The target's only tryptophan sits on a β-strand, among tyrosine, phenylalanine and aliphatic side chains, with an arginine and several short loops in the same binding site. The target is the C-terminal domain protein of a Paenibacillus transcriptional regulator, and the binder is a 120-residue nanobody. Every structure here is computed, and every effect comes from a model's assessment of the interface, with nothing measured.

Target sequence: MIQTSMMRREEPGDYLIIKLGEEVWFYESGYFIVRGAQRSFLTITEARLFHLFLQRPNERIFIEELIEHLERFSPCAFTEQNVYVHINRIRKKIEENPKQPRLLLNTRPGYLLSIEERGG

Starting nanobody: EVQLVESGGGLVQPGGSLRLSCTTSTSDVRILLMGWYRQAPGKQRELVASIIGFGGTYYADSMKGRFTISRDNARNTVFLEMNNLTTEDTAVYYCNAFIIPRGQPPQEYWGQGTQVTVSS

Numbering is sequential along each chain and follows no antibody scheme. In the starting model, CDR1 residues L32 and L33 lie against the target's Y15, Y27, F32, V34 and R39. CDR2 runs past target W25 to the G36–A37 loop, while CDR3 meets target Y15, G30, F32, R39 and F41. Each candidate is made from the best design so far and compared with it.

## Candidate 1: position 33

The CDR1 edit L33A is predicted to be deleterious. Leucine rests against target F32, V34 and R39, and with alanine the model cannot place the binder reliably. A methyl group is probably too short to fill this largely hydrophobic space.

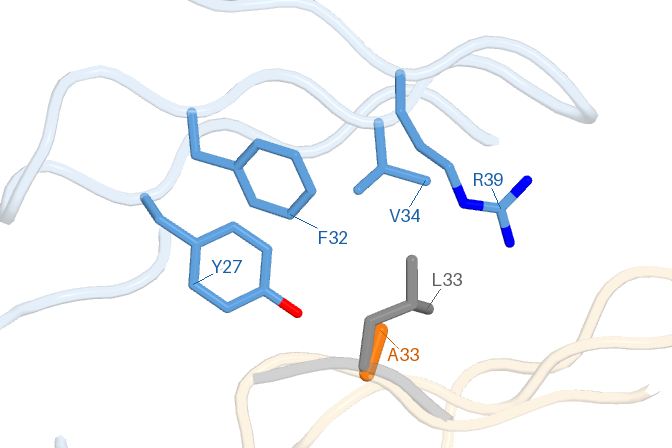
L33A, laid onto the earlier pose beside target Y27, F32, V34 and R39, with the old side chain gray, the new one orange and target residues blue. Dashes in these pictures mark polar contacts in a single prediction; the description keeps to bonds found in a majority of the models.

## Candidate 2: positions 54 and 98

F54E and F98A together underperform in silico. In CDR2, F54 touches target R9, and in CDR3, F98 leans on target F32 and R39. Glutamate could in principle pair with R9, but no dependable complex emerges. Two aromatic rings disappear at once, so neither edit can be blamed alone.

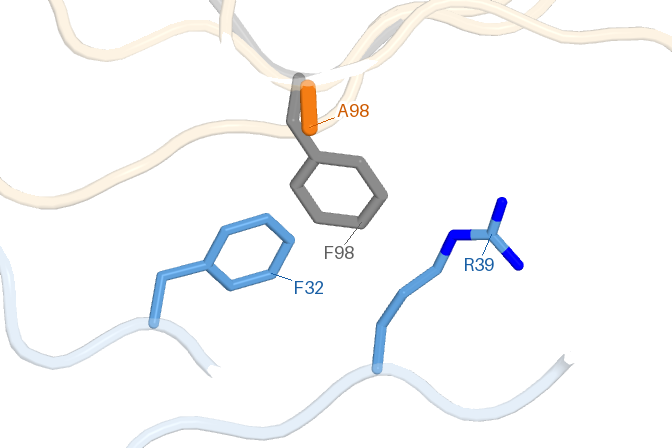
F98A, laid onto the earlier pose, with target F32 and R39.

## Candidate 3: position 58

The calculation disfavors Y58Q. This CDR2 tyrosine lies along target E23, G36 and A37, and with glutamine the docking becomes uncertain. Glycine and alanine leave the loop backbone accessible, which plausibly suits a flat ring better than a flexible polar chain.

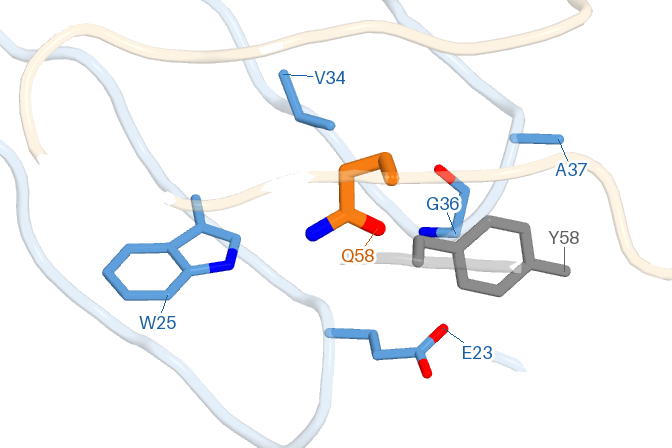
Y58Q with target E23, W25, V34, G36 and A37.

## Candidate 4: position 98

F98R is predicted to be damaging. It trades the ring against target F32 and R39 for a positive charge, and the binder's placement becomes doubtful. Lost aromatic packing and repulsion from R39 are both reasonable explanations.

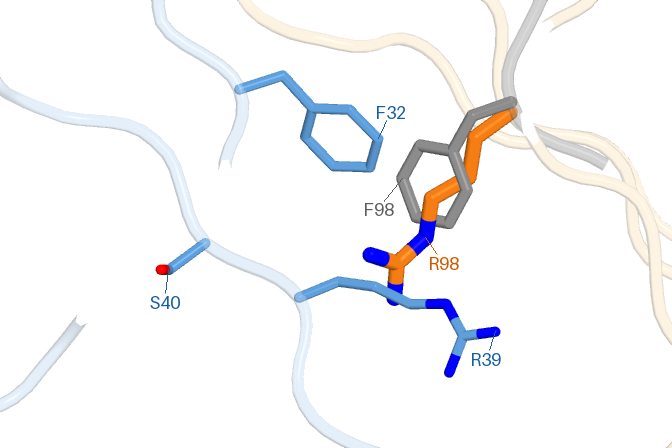
F98R, laid onto the earlier pose, with target F32, R39 and S40.

## Candidate 5: positions 33, 53 and 96

The combination of L33M, G53Y and N96W underperforms in silico. Beforehand, L33 meets target F32, V34 and R39, while G53 only grazes target Y27 and N96 brushes R39. The variant has no trustworthy pose. Large rings may crowd these close approaches, though the methionine could also contribute.

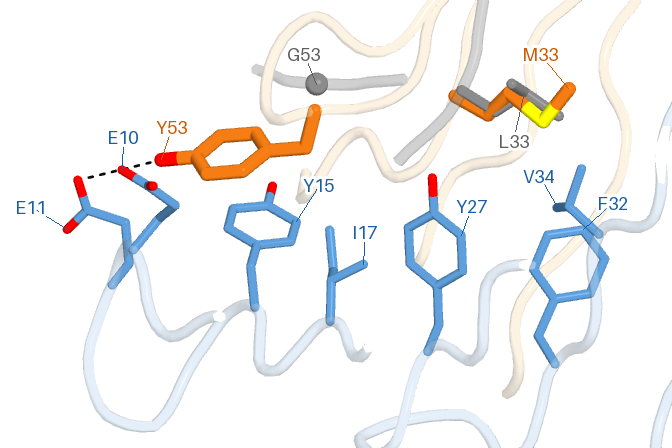
L33M and G53Y near target Y15, I17, Y27, F32 and V34.

## Candidate 6: position 52

I52P in CDR2 is disfavored by the calculation. Isoleucine sits against target W25, and with proline the model settles on no clear arrangement. Proline has less reach and constrains the backbone, either of which could disturb that contact.

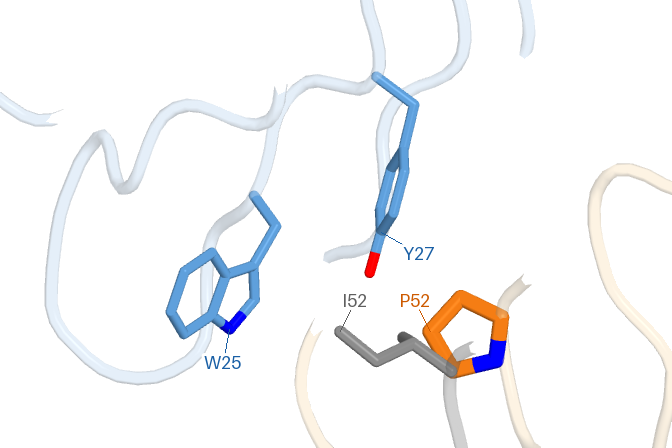
I52P with target W25 and Y27.

## Candidate 7: position 56

G56A is predicted to be beneficial. The CDR2 glycine has no consistent partner, whereas alanine reaches target W25. The added methyl probably supplies hydrophobic contact with the indole and may also steady the loop. This becomes the best design so far.

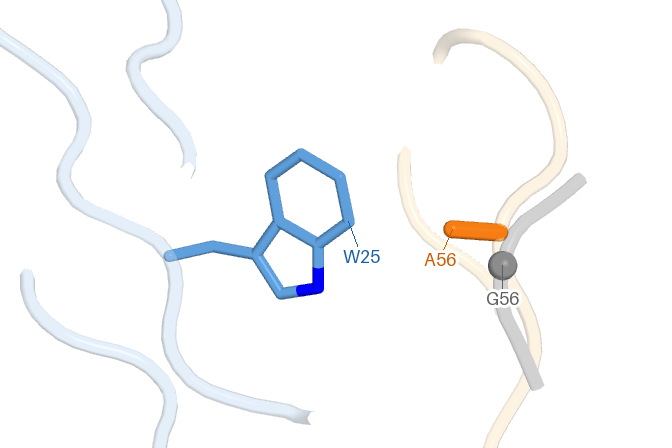
G56A beside target W25.

## Candidate 8: positions 54 and 106

With F54P and P106I, the candidate outperforms in silico by a wide margin. F54, which by now lies on target I17 and W25, gives way to a proline touching R9 and I17. In CDR3, P106 meets target G30 and F41, while isoleucine meets F32 and F41.

Proline may stiffen CDR2, and a branched hydrocarbon should suit the target's phenylalanines, but the gain cannot be divided between the edits. Both are carried forward alongside A56.

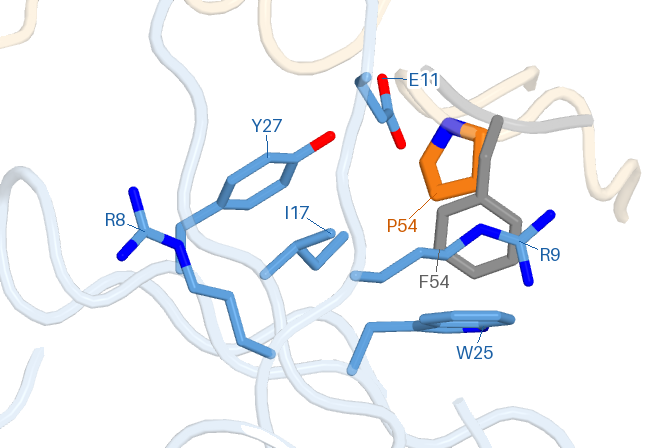
F54P near target R9, I17, W25 and Y27.

## Candidate 9: positions 32, 58 and 98

L32Q, Y58F and F98L are together predicted to be strongly deleterious. L32 nestles against target Y15 and Y27, with a backbone hydrogen bond to Y27. Y58 covers the target's E23, G36 and A37, and F98 now spans F32, R39 and F41. The variant cannot be docked with confidence. A polar amide among the tyrosines and the loss of the ring at 98 are both plausible causes.

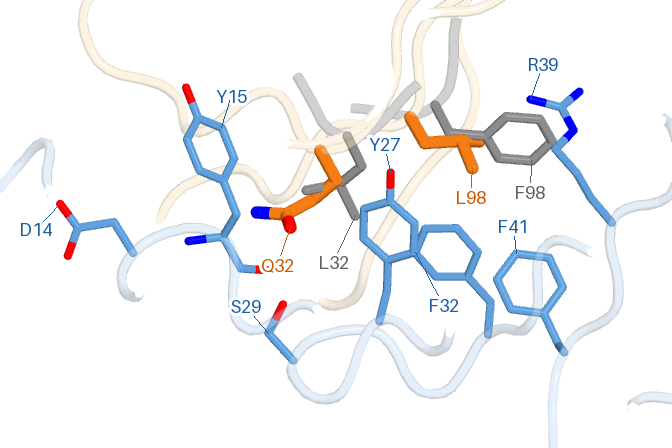
L32Q and F98L with target Y15, Y27, F32, R39 and F41.

## Candidate 10: positions 30 and 106

The calculation heavily disfavors R30K with I106M. In CDR1, R30 forms a salt bridge with target D14, while lysine pairs with E11 instead, and both touch Y15. Methionine retains isoleucine's contacts with target F32 and F41.

Elsewhere, P54 loses target I17 and F98 loses F41. These seemingly conservative edits may therefore shift the binder slightly, although the contacts do not fully explain so large a drop.

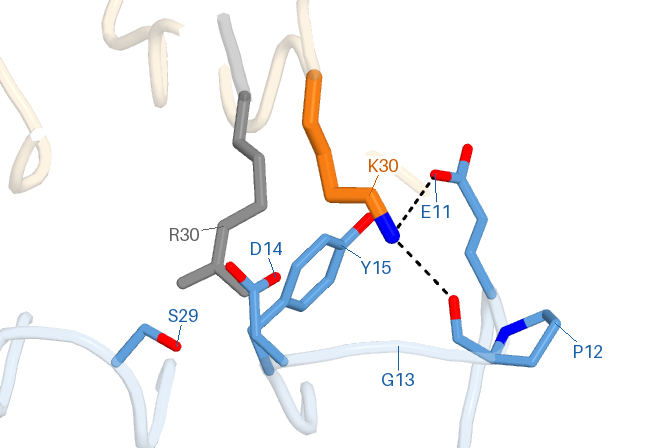
R30K with target E11, P12, G13, D14 and Y15.

## Candidate 11: position 32

On its own, L32Y is predicted to be severely damaging. Tyrosine touches target Y27 and F32, but gives up leucine's contact with Y15 and the backbone hydrogen bond to Y27. The larger ring probably cannot occupy leucine's place without displacing the CDR1 main chain.

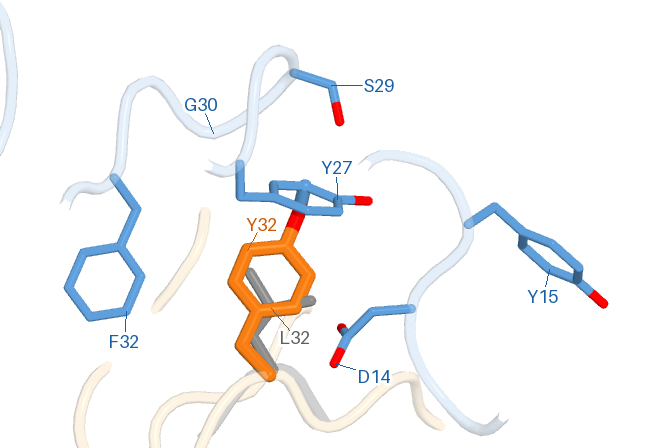
L32Y among target Y15, Y27 and F32.

## Candidate 12: positions 32, 54 and 98

The candidate carrying L32A, P54G and F98I underperforms badly in silico. Alanine preserves the contacts with target Y15 and Y27, including the backbone bond. Glycine, however, loses proline's contact with target R9 and scarcely reaches I17, while I98 keeps target F32 but loses R39 and F41.

The binder's hydrogen bonds from S50 to R39 and from G53 to Y27 also vanish. R30 and I100 gain backbone bonds to target Y15, and I100 reaches Y27, apparently without compensating. The smaller side chains seem to let the interface rearrange, with no single edit identifiable as the cause.

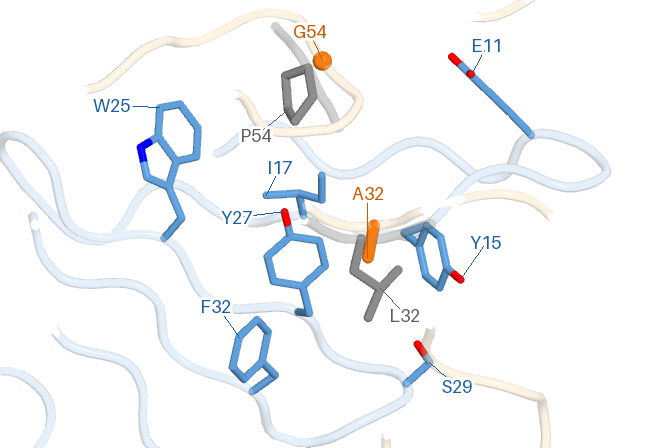
L32A and P54G with target Y15, I17, W25 and Y27.

## Candidate 13: positions 52, 58 and 98

I52W, Y58H and F98Y are strongly disfavored as a set. I52 fits among target I17, W25 and V34, Y58 lines E23 and the G36–A37 loop, and F98 meets F32, R39 and F41. After the edits, the model finds no convincing binding mode. Tryptophan may be too bulky for isoleucine's niche, but this candidate cannot separate the edits.

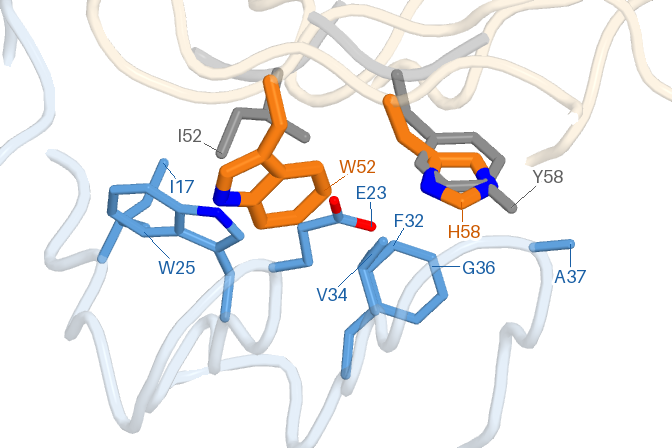
I52W and Y58H with target I17, E23, W25, V34, G36 and A37.

## Candidate 14: position 58

Y58F alone is predicted to be neutral. Phenylalanine keeps the contacts with target E23, G36 and A37, suggesting that the ring matters and the hydroxyl adds little. This also points toward L32Q, F98L or both in candidate 9. The best design so far keeps its tyrosine.

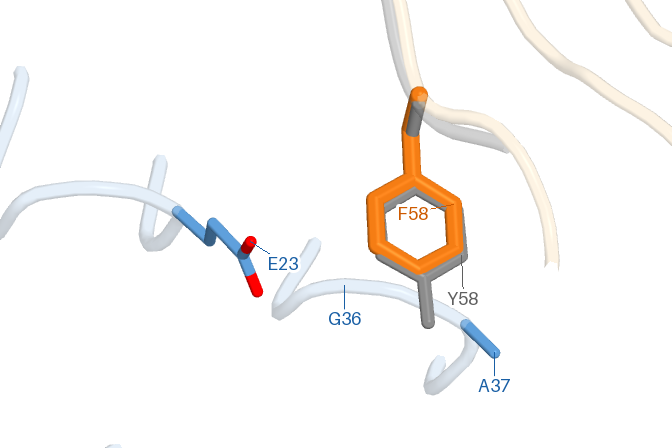
Y58F against target E23, G36 and A37.

## Candidate 15: positions 50, 56 and 58

S50L, A56P and Y58W in CDR2 are jointly predicted to be highly damaging. S50 hydrogen-bonds to target R39, A56 touches W25, and Y58 lies along E23, G36 and A37. No reliable pose survives the edits. Leucine cannot make serine's side-chain bond, proline may distort the loop, and tryptophan needs more room, so any of them could be responsible.

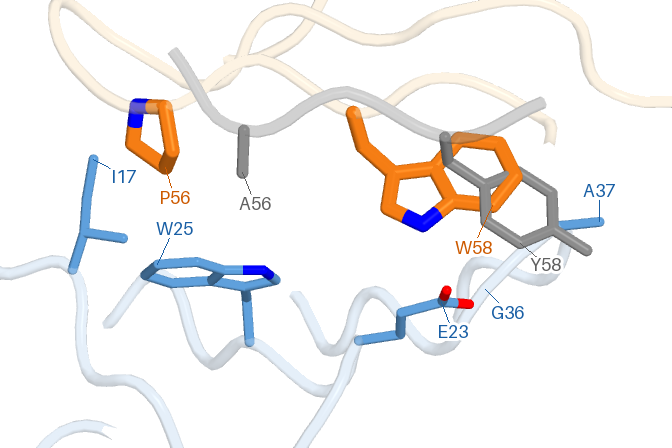
Y58W and A56P with target E23, W25, G36 and A37.

## Candidate 16: positions 98, 100 and 101

The CDR3 edits F98Y, I100V and P101R are predicted to be advantageous together. Tyrosine stays against target F32 and R39 but no longer reaches F41. Where I100 only skims target S29, valine rests on Y15. Position 101 has no persistent partner as proline or arginine, and the binder's I106 gains target G30.

A modest resettling of CDR3 could explain the gain, though no edit is isolated. Tyrosine at 98 is evidently acceptable in this setting, despite its presence in candidate 13. All three edits are carried forward.

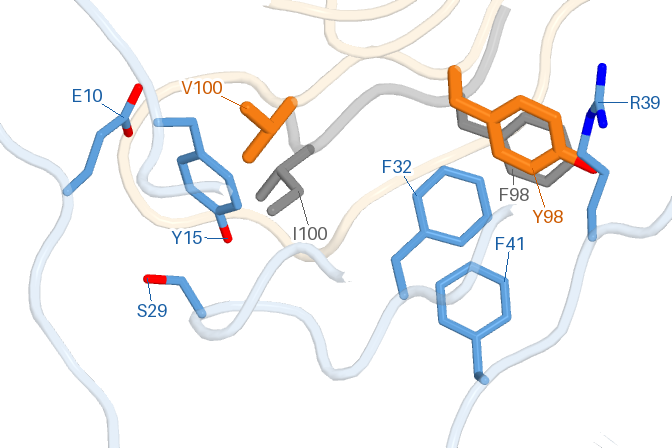
F98Y and I100V with target Y15, S29, F32, R39 and F41.

## Candidate 17: position 52

I52M underperforms in silico. Methionine meets the same target residues as isoleucine, namely I17, W25, Y27 and V34, but the binder's P54 loses the contact it now has with W25. The branched side chain may hold CDR2 in place better than a flexible one does.

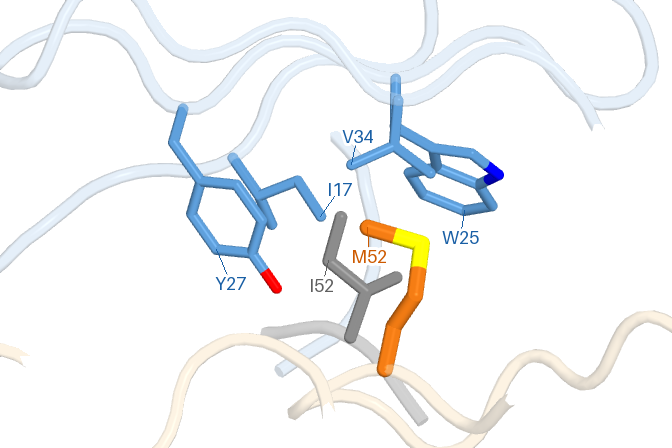
I52M among target I17, W25, Y27 and V34.

## What the predictions favor

The best design overall is candidate 16, which carries F54P, G56A, F98Y, I100V, P101R and P106I. It far outperforms the starting nanobody in silico and has a confidently modelled interface, although whether it really binds is unknown.

Final nanobody: EVQLVESGGGLVQPGGSLRLSCTTSTSDVRILLMGWYRQAPGKQRELVASIIGPGATYYADSMKGRFTISRDNARNTVFLEMNNLTTEDTAVYYCNAYIVRRGQPIQEYWGQGTQVTVSS

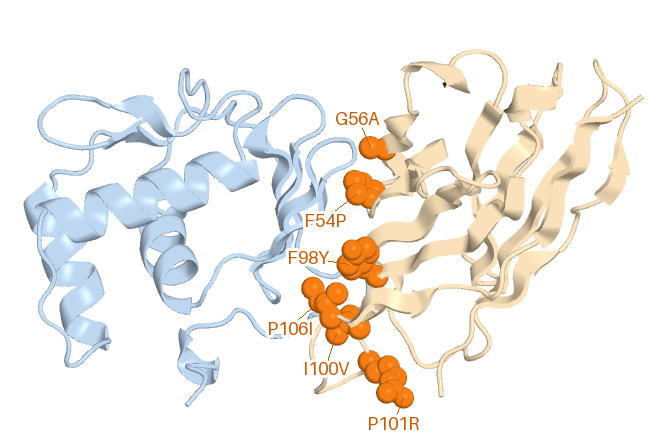
The final complex, with the target pale blue, the binder pale orange and side chains that differ from the start as orange spheres.

The predictions favor compact hydrophobic side chains against the target's aromatic strands. Around target I17 and W25, that means isoleucine at binder position 52 and alanine at 56. Proline at 54 accompanies the largest gain, together with isoleucine at 106 against target F32 and F41. Leucines at 32 and 33 cover the stretch from target Y15 and Y27 to V34 and R39, with V100 also on Y15.

Aromatic rings are preferred at two positions, with phenylalanine or tyrosine serving at 58 against the target's G36–A37 loop and at 98 against F32 and R39. The modelled hydrogen bonds are worth preserving too, from the backbones of L32 and G53 to target Y27 and from S50 to R39.

The single edits argue against a bulky ring at 32, alanine at 33, proline or methionine at 52, glutamine at 58, and a positive charge at 98 beside target R39. Added bulk at 50, 53 or 96 and the R30K and I106M pair call for more tentative caution, since they appear only in combinations that the calculation disfavors.